Target, tail assembly chaperone: MKPSDFFTRAKANEGERMPLSLPDGAPTDEWLLIRGVDSDEFRHAMDDFRRELLVLASVKDEAERAEKTEAARLKLNAALVIGWSFEVEFAEAALLEFLRESPYITAEVDRFASDRRRFFGKRSTGSPTD

Starting nanobody, numbered sequentially along the chain: EVQLVESGGGLVQPGGSLRLSCAASGRTVSITIAGWFRQAPGQEREFVALIILSFGLTDYSDSAKGRFTISRDNAKNTVYLQMNSLKPEDTGVYFCAADISGEPFDLYWGQGTQVTVSS

Computed backbone of the complex, before any changes:
């Protein structure tokens, strides 16, 4: 094997489609295009997040701190999303609202983006095994 | 109510090691994001290390890379900072910050633990 066989960044940058289900589990034809956590864009979002944490350390008002912490986390989650299938223009404000109002999808985005196998492994082995 | 308590600070010689702990108390909680920050006298608080458990990610400042390791034990209510090859410039108060799964999106901070590196 070669060292390059272990490289993850290029595939993480390209992204993969994450299919969406309704809250009751019913499948849909909709999807998000998700970059992996090793992607350049997500690494930059991590740097911004680290700086925001330092700012939040000095916010004394608890309600203000909670609001800003949620915004910072949603923005970090949003950095994983490159695009979507919806017939609505993909834009940051629309994406942040979607993730805020659909927390089960936000959790799925985190799991999907952190599972390196989704970007570099077989999508099917031809056998229905775990 | 969740409270964060740092421990493990102390006086150590250059080249020595310390392990800091940050424990979340209260009801059963799960730390999802945790970080270590430090502040030397007369300086601004600075980033040291971050762990995001949902992503399986760790991140370090340039000064911490290769010397410090952030981790969480399997009990999921304690975060550690293993500090090796300590230098006098690592001296300061070390603060833990954590965001707790199942809580409102808020960052909890501890009161800090003193680390002093001198001969």
């Amino acid at each position: 094997m070669k060292p390059s066989d272990f490289f993850t960044r290029a595939k993480a940058n390209e992204g993969e489609r994450m299919p969406l289900s309704l809250p009751d589990g019913a499948p849909t034809d909709e999807w998000l295009l998700i970059r992996g956590v090793d992607s350049d864009e997500f690494r930059h979002a991590m740097d911004d997040f680290r700086r925001e944490l330092l700012v939040l350390a000095s916010v004394k008002d608890e309600a203000e701190r909670a609001e800003k912490t949620e915004a910072a986390r949603l923005k970090l989650n949003a950095a994983l999303v490159i695009g979507w299938s919806f017939e609505v223009e993909f834009a940051e404000a629309a994406l942040l609202e979607f993730l805020r109002e659909s927390p089960y999808i936000t959790a799925e985005v985190d799991r999907f983006a952190s599972d390196r196998r989704r970007f570099f492994g077989k999508r099917s082995t031809g056998s229905p095994t775990d | 109510e969740v409270q964060l308590v740092e421990s493990g600070g102390g006086l150590v010689q250059p080249g020595g090691s310390l392990r800091l702990s940050c424990a979340a108390s209260g009801r059963t909680v799960s730390i999802t994001i945790a970080g270590w920050f430090r502040q030397a006298p007369g300086q601004e608080r600075e980033f040291v290390a971050l762990i995001i458990l949902s992503f399986g990610l760790t991140d370090y400042s340039d000064s911490a890379k290769g010397r410090f390791t952030i981790s969480r034990d399997n009990a999921k209510n304690t975060v550690y900072l293993q500090m090796n090859s300590l230098k006098p410039e690592d001296t300061g108060v070390y603060f833990c910050a954590a965001d707790i799964s199942g809580e409102p999106f808020d960052l909890y901070w501890g009161q800090g633990t003193q680390v002093t590196v001198s001969s």

Every statement about binding rests on a predicted interface, so structures and outcomes alike were computed, not measured.

## Candidate 1

Scored the L50->S, I52->D, T58->E, L107->Q variant; predicted verdict, strongly detrimental. In the starting nanobody, L50, I52 and L107 lay against target F49, M46 and L53 respectively, while T58 had no stable partner. The variant could not be placed reliably. Polar groups probably suited this hydrophobic helix face poorly, though no single replacement could be blamed. The starting design remained the parent sequence.

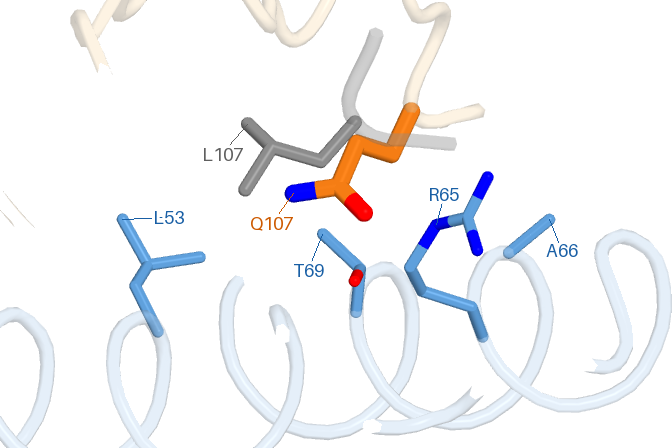
L107->Q near target L53, R65 and T69, with the old side chain gray, the new one orange and target residues blue. These views use one predicted model apiece and draw its polar contacts as dashes; the text goes by what most predictions agree on, which may be fewer bonds.

## Candidate 2

The outcome of F55->L was a large gain in predicted binding. In CDR2, F55 had touched target F42, L80 and D110; leucine kept F42 and D110. Neighbouring binder S54 gained a hydrogen bond to target R73 and packing against D110, while binder D99 lost its salt bridge to R73. The smaller hydrophobic side chain may have let the loop settle better. This became the parent sequence.

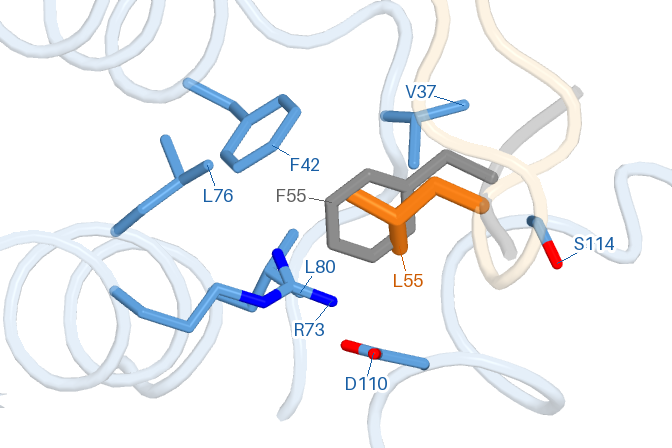
F55->L beside target F42, R73, L80 and D110.

## Candidate 3

With I33->T, S54->T, L55->Y and F105->Q made, binding was expected to be poorer. Binder position 33 lost target F49 and R73, T54 lacked serine's hydrogen bonds, and Q105 only grazed the helix where F105 had rested on target E70. Binder Y55 reached further, to target V37, L76 and L80, and hydrogen-bonded to D110, and the binder's D99 salt bridge returned. These additions apparently did not offset the losses, and the set was dropped.

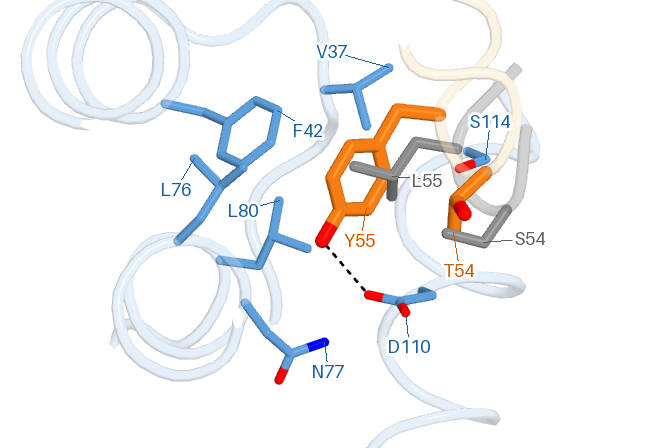
L55->Y and S54->T among target V37, F42, L76, L80 and D110.

## Candidate 4

Scored the L57->K variant; computed verdict, severely detrimental. Binder L57 had covered target V37 and F42, and with lysine no dependable complex emerged. The likely cause was the cost of burying a charge against these nonpolar side chains. Leucine stayed.

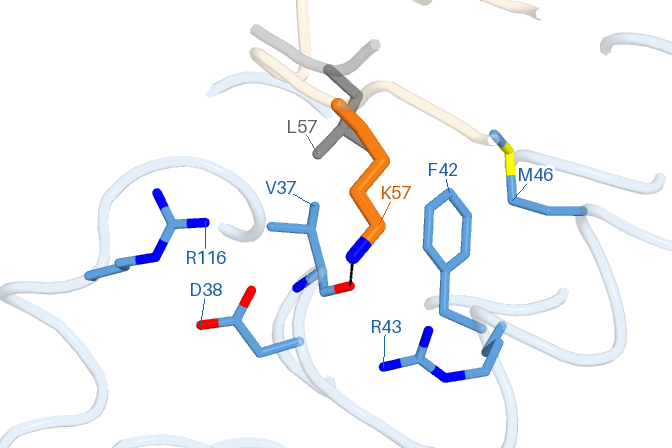
L57->K near target V37, F42, R43 and M46.

## Candidate 5

The outcome of I33->L, S101->K, F105->L and D106->N was a gain in modelled binding. In CDR3, L105 spread across target T69, E70 and R73, where phenylalanine had held only E70. Binder D106 had merely brushed the target, whereas N106 hydrogen-bonded to target R65 and the A66 backbone. The binder's L107 backbone also bonded to R65.

Binder L33 kept target F49 but released R73, K101 found no steady partner, and the binder's Y60 backbone lost a bond to target R50. A better-seated CDR3 plausibly explained the gain, but no replacement was isolated. All four entered the parent sequence.

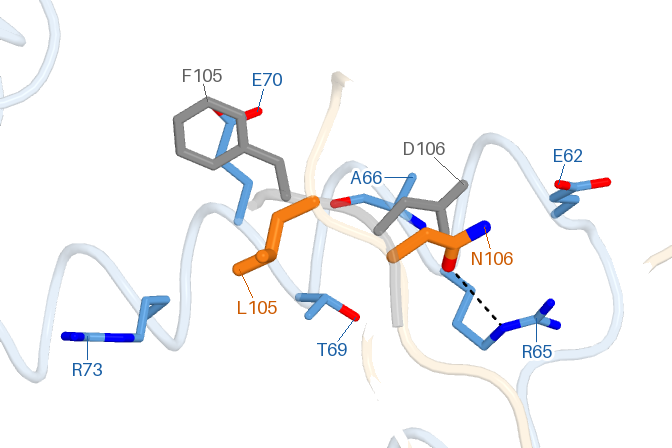
F105->L and D106->N along target R65, A66, T69, E70 and R73.

## Candidate 6

With T28->N made, binding was predicted to be comparable. Neither side chain at this CDR1 position engaged the target consistently. New contacts appeared in CDR3, including binder P104 against target A66, without any evident benefit. The parent sequence kept threonine.

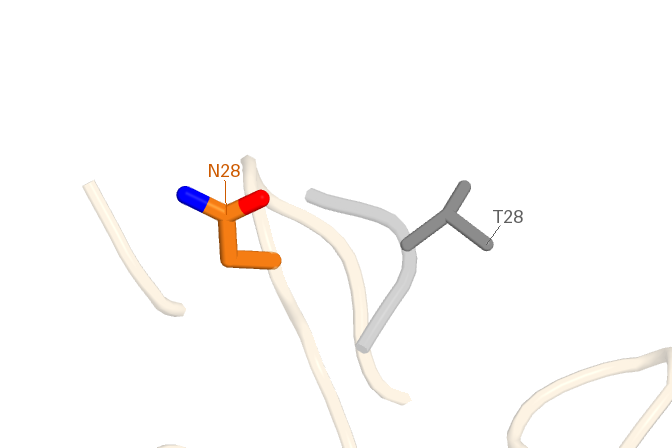
T28->N, with the earlier binder overlaid on the new pose and no target residue near enough to draw.

## Candidate 7

Scored the T32->D variant; predicted verdict, beneficial. Binder T32 in CDR1 had made no lasting contact, but aspartate formed a salt bridge with target R73. Binder L50 also gained target L53, and binder I52 gained target F49. Pairing an unused position with a nearby positive charge probably drove the improvement, even though binder E103 came near the like-charged target E62. D32 joined the parent sequence.

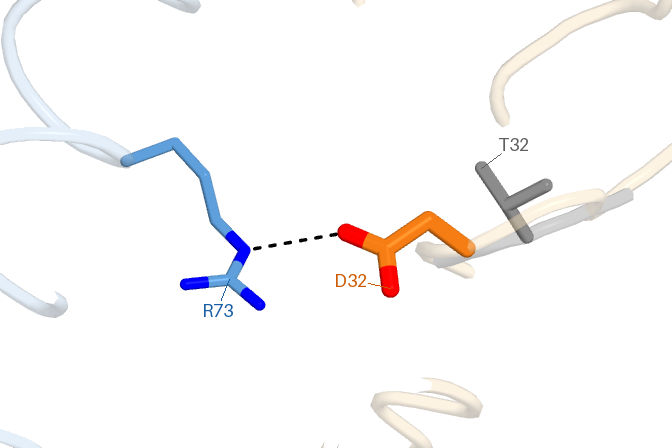
T32->D beside target R73.

## Candidate 8

The outcome of I52->F was a large loss of predicted binding. Phenylalanine retained isoleucine's contacts with target M46 and F49 and added R73 and L76, while binder S54 came away from target D110. The contacts alone did not explain so large a drop, although the bulky ring may have disturbed the fit of CDR2. Isoleucine was retained.

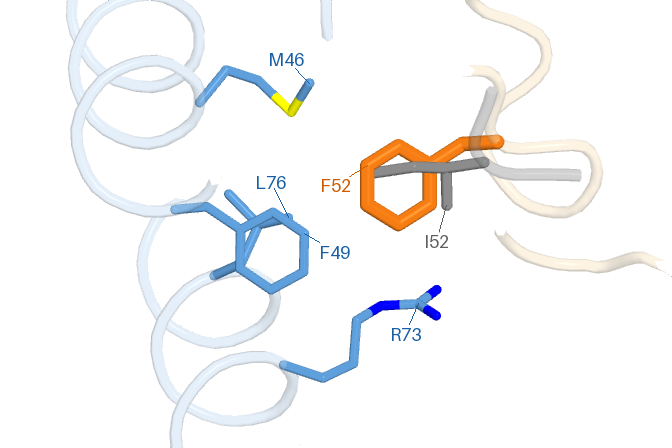
I52->F among target M46, F49, R73 and L76.

## Candidate 9

With I52->T, L105->Q, N106->R and L107->V made, binding was expected to be far poorer. No trustworthy pose was obtained. In the parent sequence, I52, L105 and L107 supplied packing, and N106 hydrogen-bonded to target E62, R65 and A66. The set reduced hydrophobic surface in both loops and may have put a positive charge beside target R65. These effects could not be separated, and nothing was carried forward.

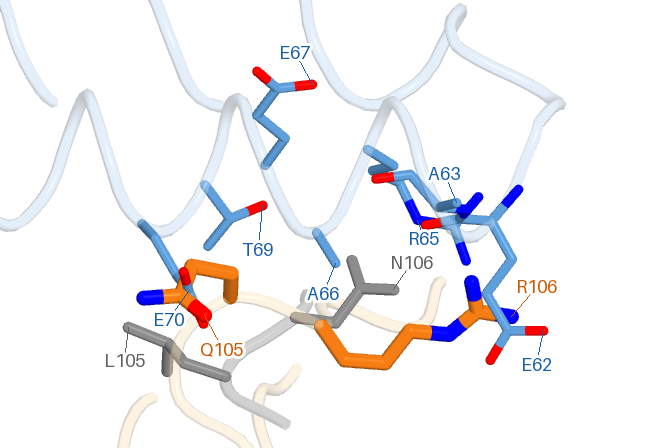
L105->Q and N106->R, overlaid on the parent's pose, near target E62, R65, A66 and E70.

## Candidate 10

Scored the L105->M variant; modelled verdict, detrimental. Leucine had lain against target T69, E70 and R73, but methionine held only T69, and binder I52 lost target F49. Both side chains are hydrophobic, so leucine's branched shape seemed to fit this helix surface better than a flexible, unbranched chain. L105 stayed.

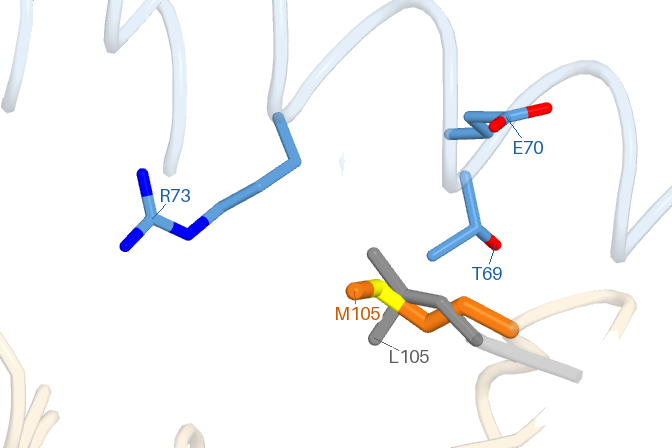
L105->M next to target T69, E70 and R73.

## Candidate 11

The outcome of L55->E was a steep loss of computed binding. Binder L55 had sat against target F42 and D110, and the variant found no reliable placement. Glutamate would have offered little to the aromatic ring while facing another carboxylate, a likely source of repulsion. The parent sequence stood.

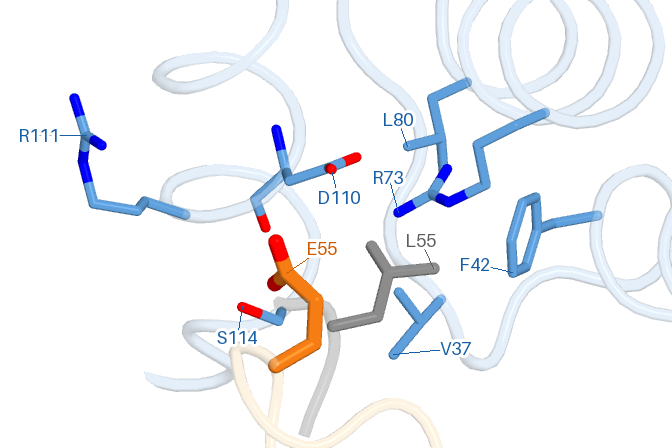
L55->E, overlaid on the parent's pose, near target F42, L80 and D110.

## Candidate 12

With I52->H, L105->P, L107->K and Y108->H made, predicted binding was much poorer. The pose was too uncertain for new contacts to be read. Binder I52 and L107 had covered target M46, F49 and L53, and binder Y108 had bonded to target E62. Polar groups on that hydrophobic face, or proline constraining CDR3, could each have contributed. None was kept.

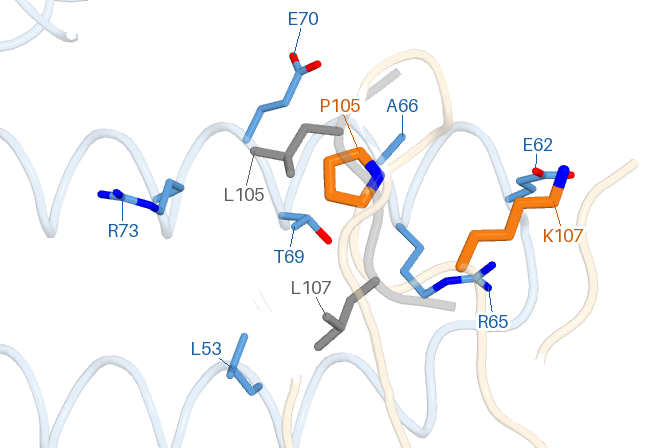
L105->P and L107->K, overlaid on the parent's pose, near target L53, R65, T69 and R73.

## Candidate 13

Scored the Y108->L variant; predicted verdict, detrimental. The CDR3 tyrosine had both leaned on target E62 and hydrogen-bonded to it. Leucine made no persistent contact, and binder N106 lost its bond to the E62 backbone. Tyrosine's reach and hydroxyl appeared to secure this end of the loop, and it was retained.

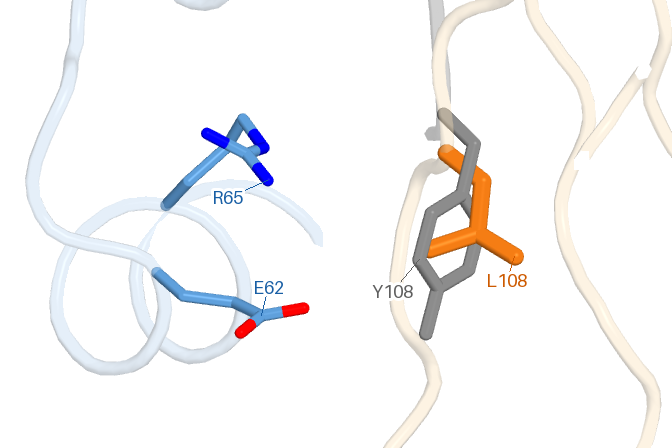
Y108->L near target E62 and R65.

## Candidate 14

The outcome of S54->N was no real change in predicted binding. Serine had hydrogen-bonded to target R73 and D110, whereas asparagine only skimmed those residues and target S114. The bonds therefore seemed to add little net stability, perhaps because water could satisfy the same groups. The parent sequence kept serine.

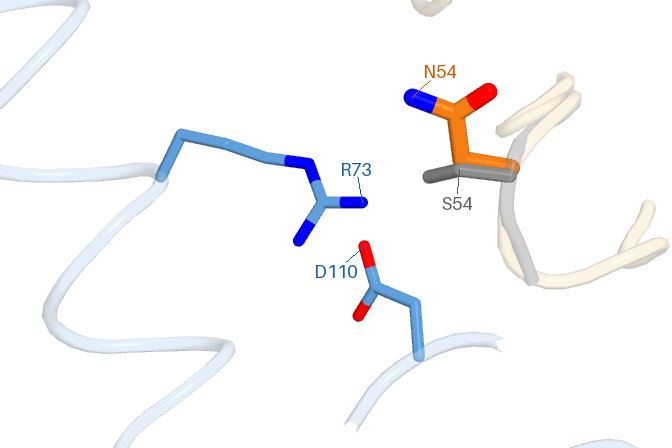
S54->N beside target R73 and D110.

## Candidate 15

With Y108->T made, binding was expected to be poorer. Threonine lost the packing and hydrogen bond to target E62, and binder R45 lost target L54. Together with the leucine result, this suggested that neither a short hydroxyl-bearing side chain nor plain hydrophobicity could stand in for tyrosine, which stayed.

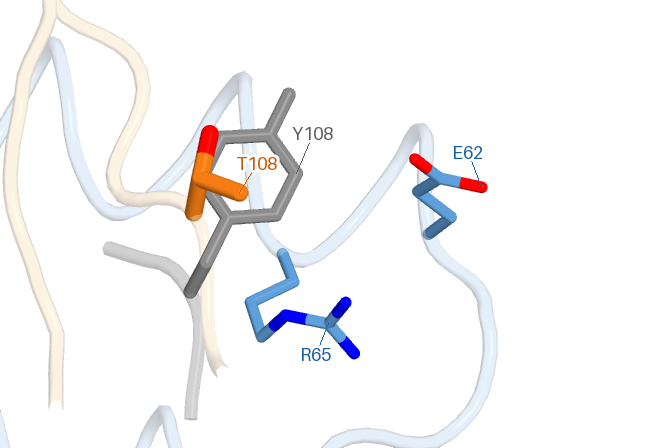
Y108->T near target E62 and R65.

## Candidate 16

Scored the L50->F, L55->M, L57->I, L105->I variant; computed verdict, strongly detrimental. Binder F50 and I57 both extended onto target M46, while binder I52 lost M46 and F49. Binder M55 kept leucine's partners, but I105 left target T69, E70 and R73 and scarcely reached A66. Crowding around I52 and a poorer shape at 105 were plausible causes, even though every replacement was hydrophobic. The set was discarded.

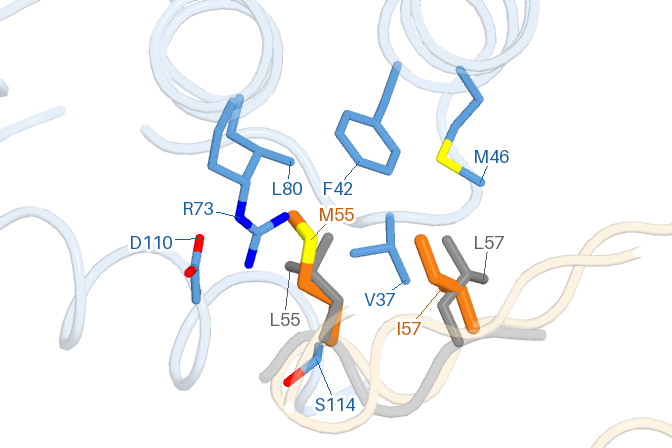
L55->M and L57->I among target V37, F42, M46 and D110.

## Candidate 17

The outcome of I52->V, L55->D, P104->L and Y108->F was a large loss of modelled binding. No credible complex was found. Binder D55 would have faced target D110, echoing the glutamate variant, F108 lacked the hydroxyl for target E62, and V52 offered less surface to target M46 and F49. Binder P104 had only lightly met target E70. The acid at 55 was a reasonable but unproven suspect, and the parent sequence was unchanged.

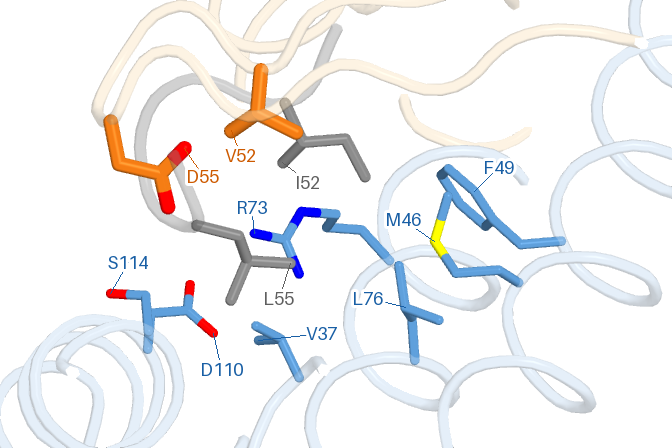
L55->D and I52->V, overlaid on the parent's pose, near target M46, F49 and D110.

## What the predictions favored

Candidate 7 was the best design, with predicted binding far better than the start. It carried T32->D, I33->L, F55->L, S101->K, F105->L and D106->N.

Final sequence: EVQLVESGGGLVQPGGSLRLSCAASGRTVSIDLAGWFRQAPGQEREFVALIILSLGLTDYSDSAKGRFTISRDNAKNTVYLQMNSLKPEDTGVYFCAADIKGEPLNLYWGQGTQVTVSS

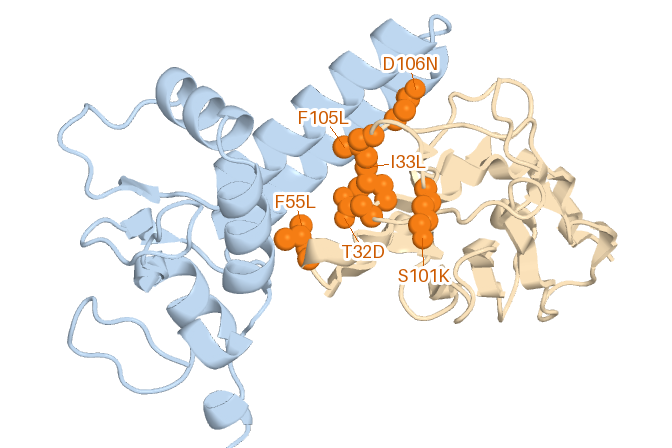
The whole final complex, with the target pale blue, the binder pale orange and side chains that differ from the start as orange spheres.

The predictions favored medium-sized aliphatic side chains over the target's helical F42, M46, F49 and L53 surface, supplied by binder L33, L50, I52, L55, L57 and L107. Framework F37, R45, F47 and W109 extended the contact, and binder D59 paired with target R50, though these positions were never varied.

Around that core, they favored an acid at binder 32 for target R73, leucine at 105 against target T69, E70 and R73, and tyrosine at 108 for target E62. Binder N106 added hydrogen bonds around target R65 and A66, but arrived only as part of a group. Binder positions 28 and 54 tolerated asparagine.

They disfavored an acid at binder 55, lysine at 57, phenylalanine at 52, methionine at 105, shorter side chains at 108, and sets of replacements that made the core more polar. Matching shape and charge appeared to matter more than simply touching more of the target.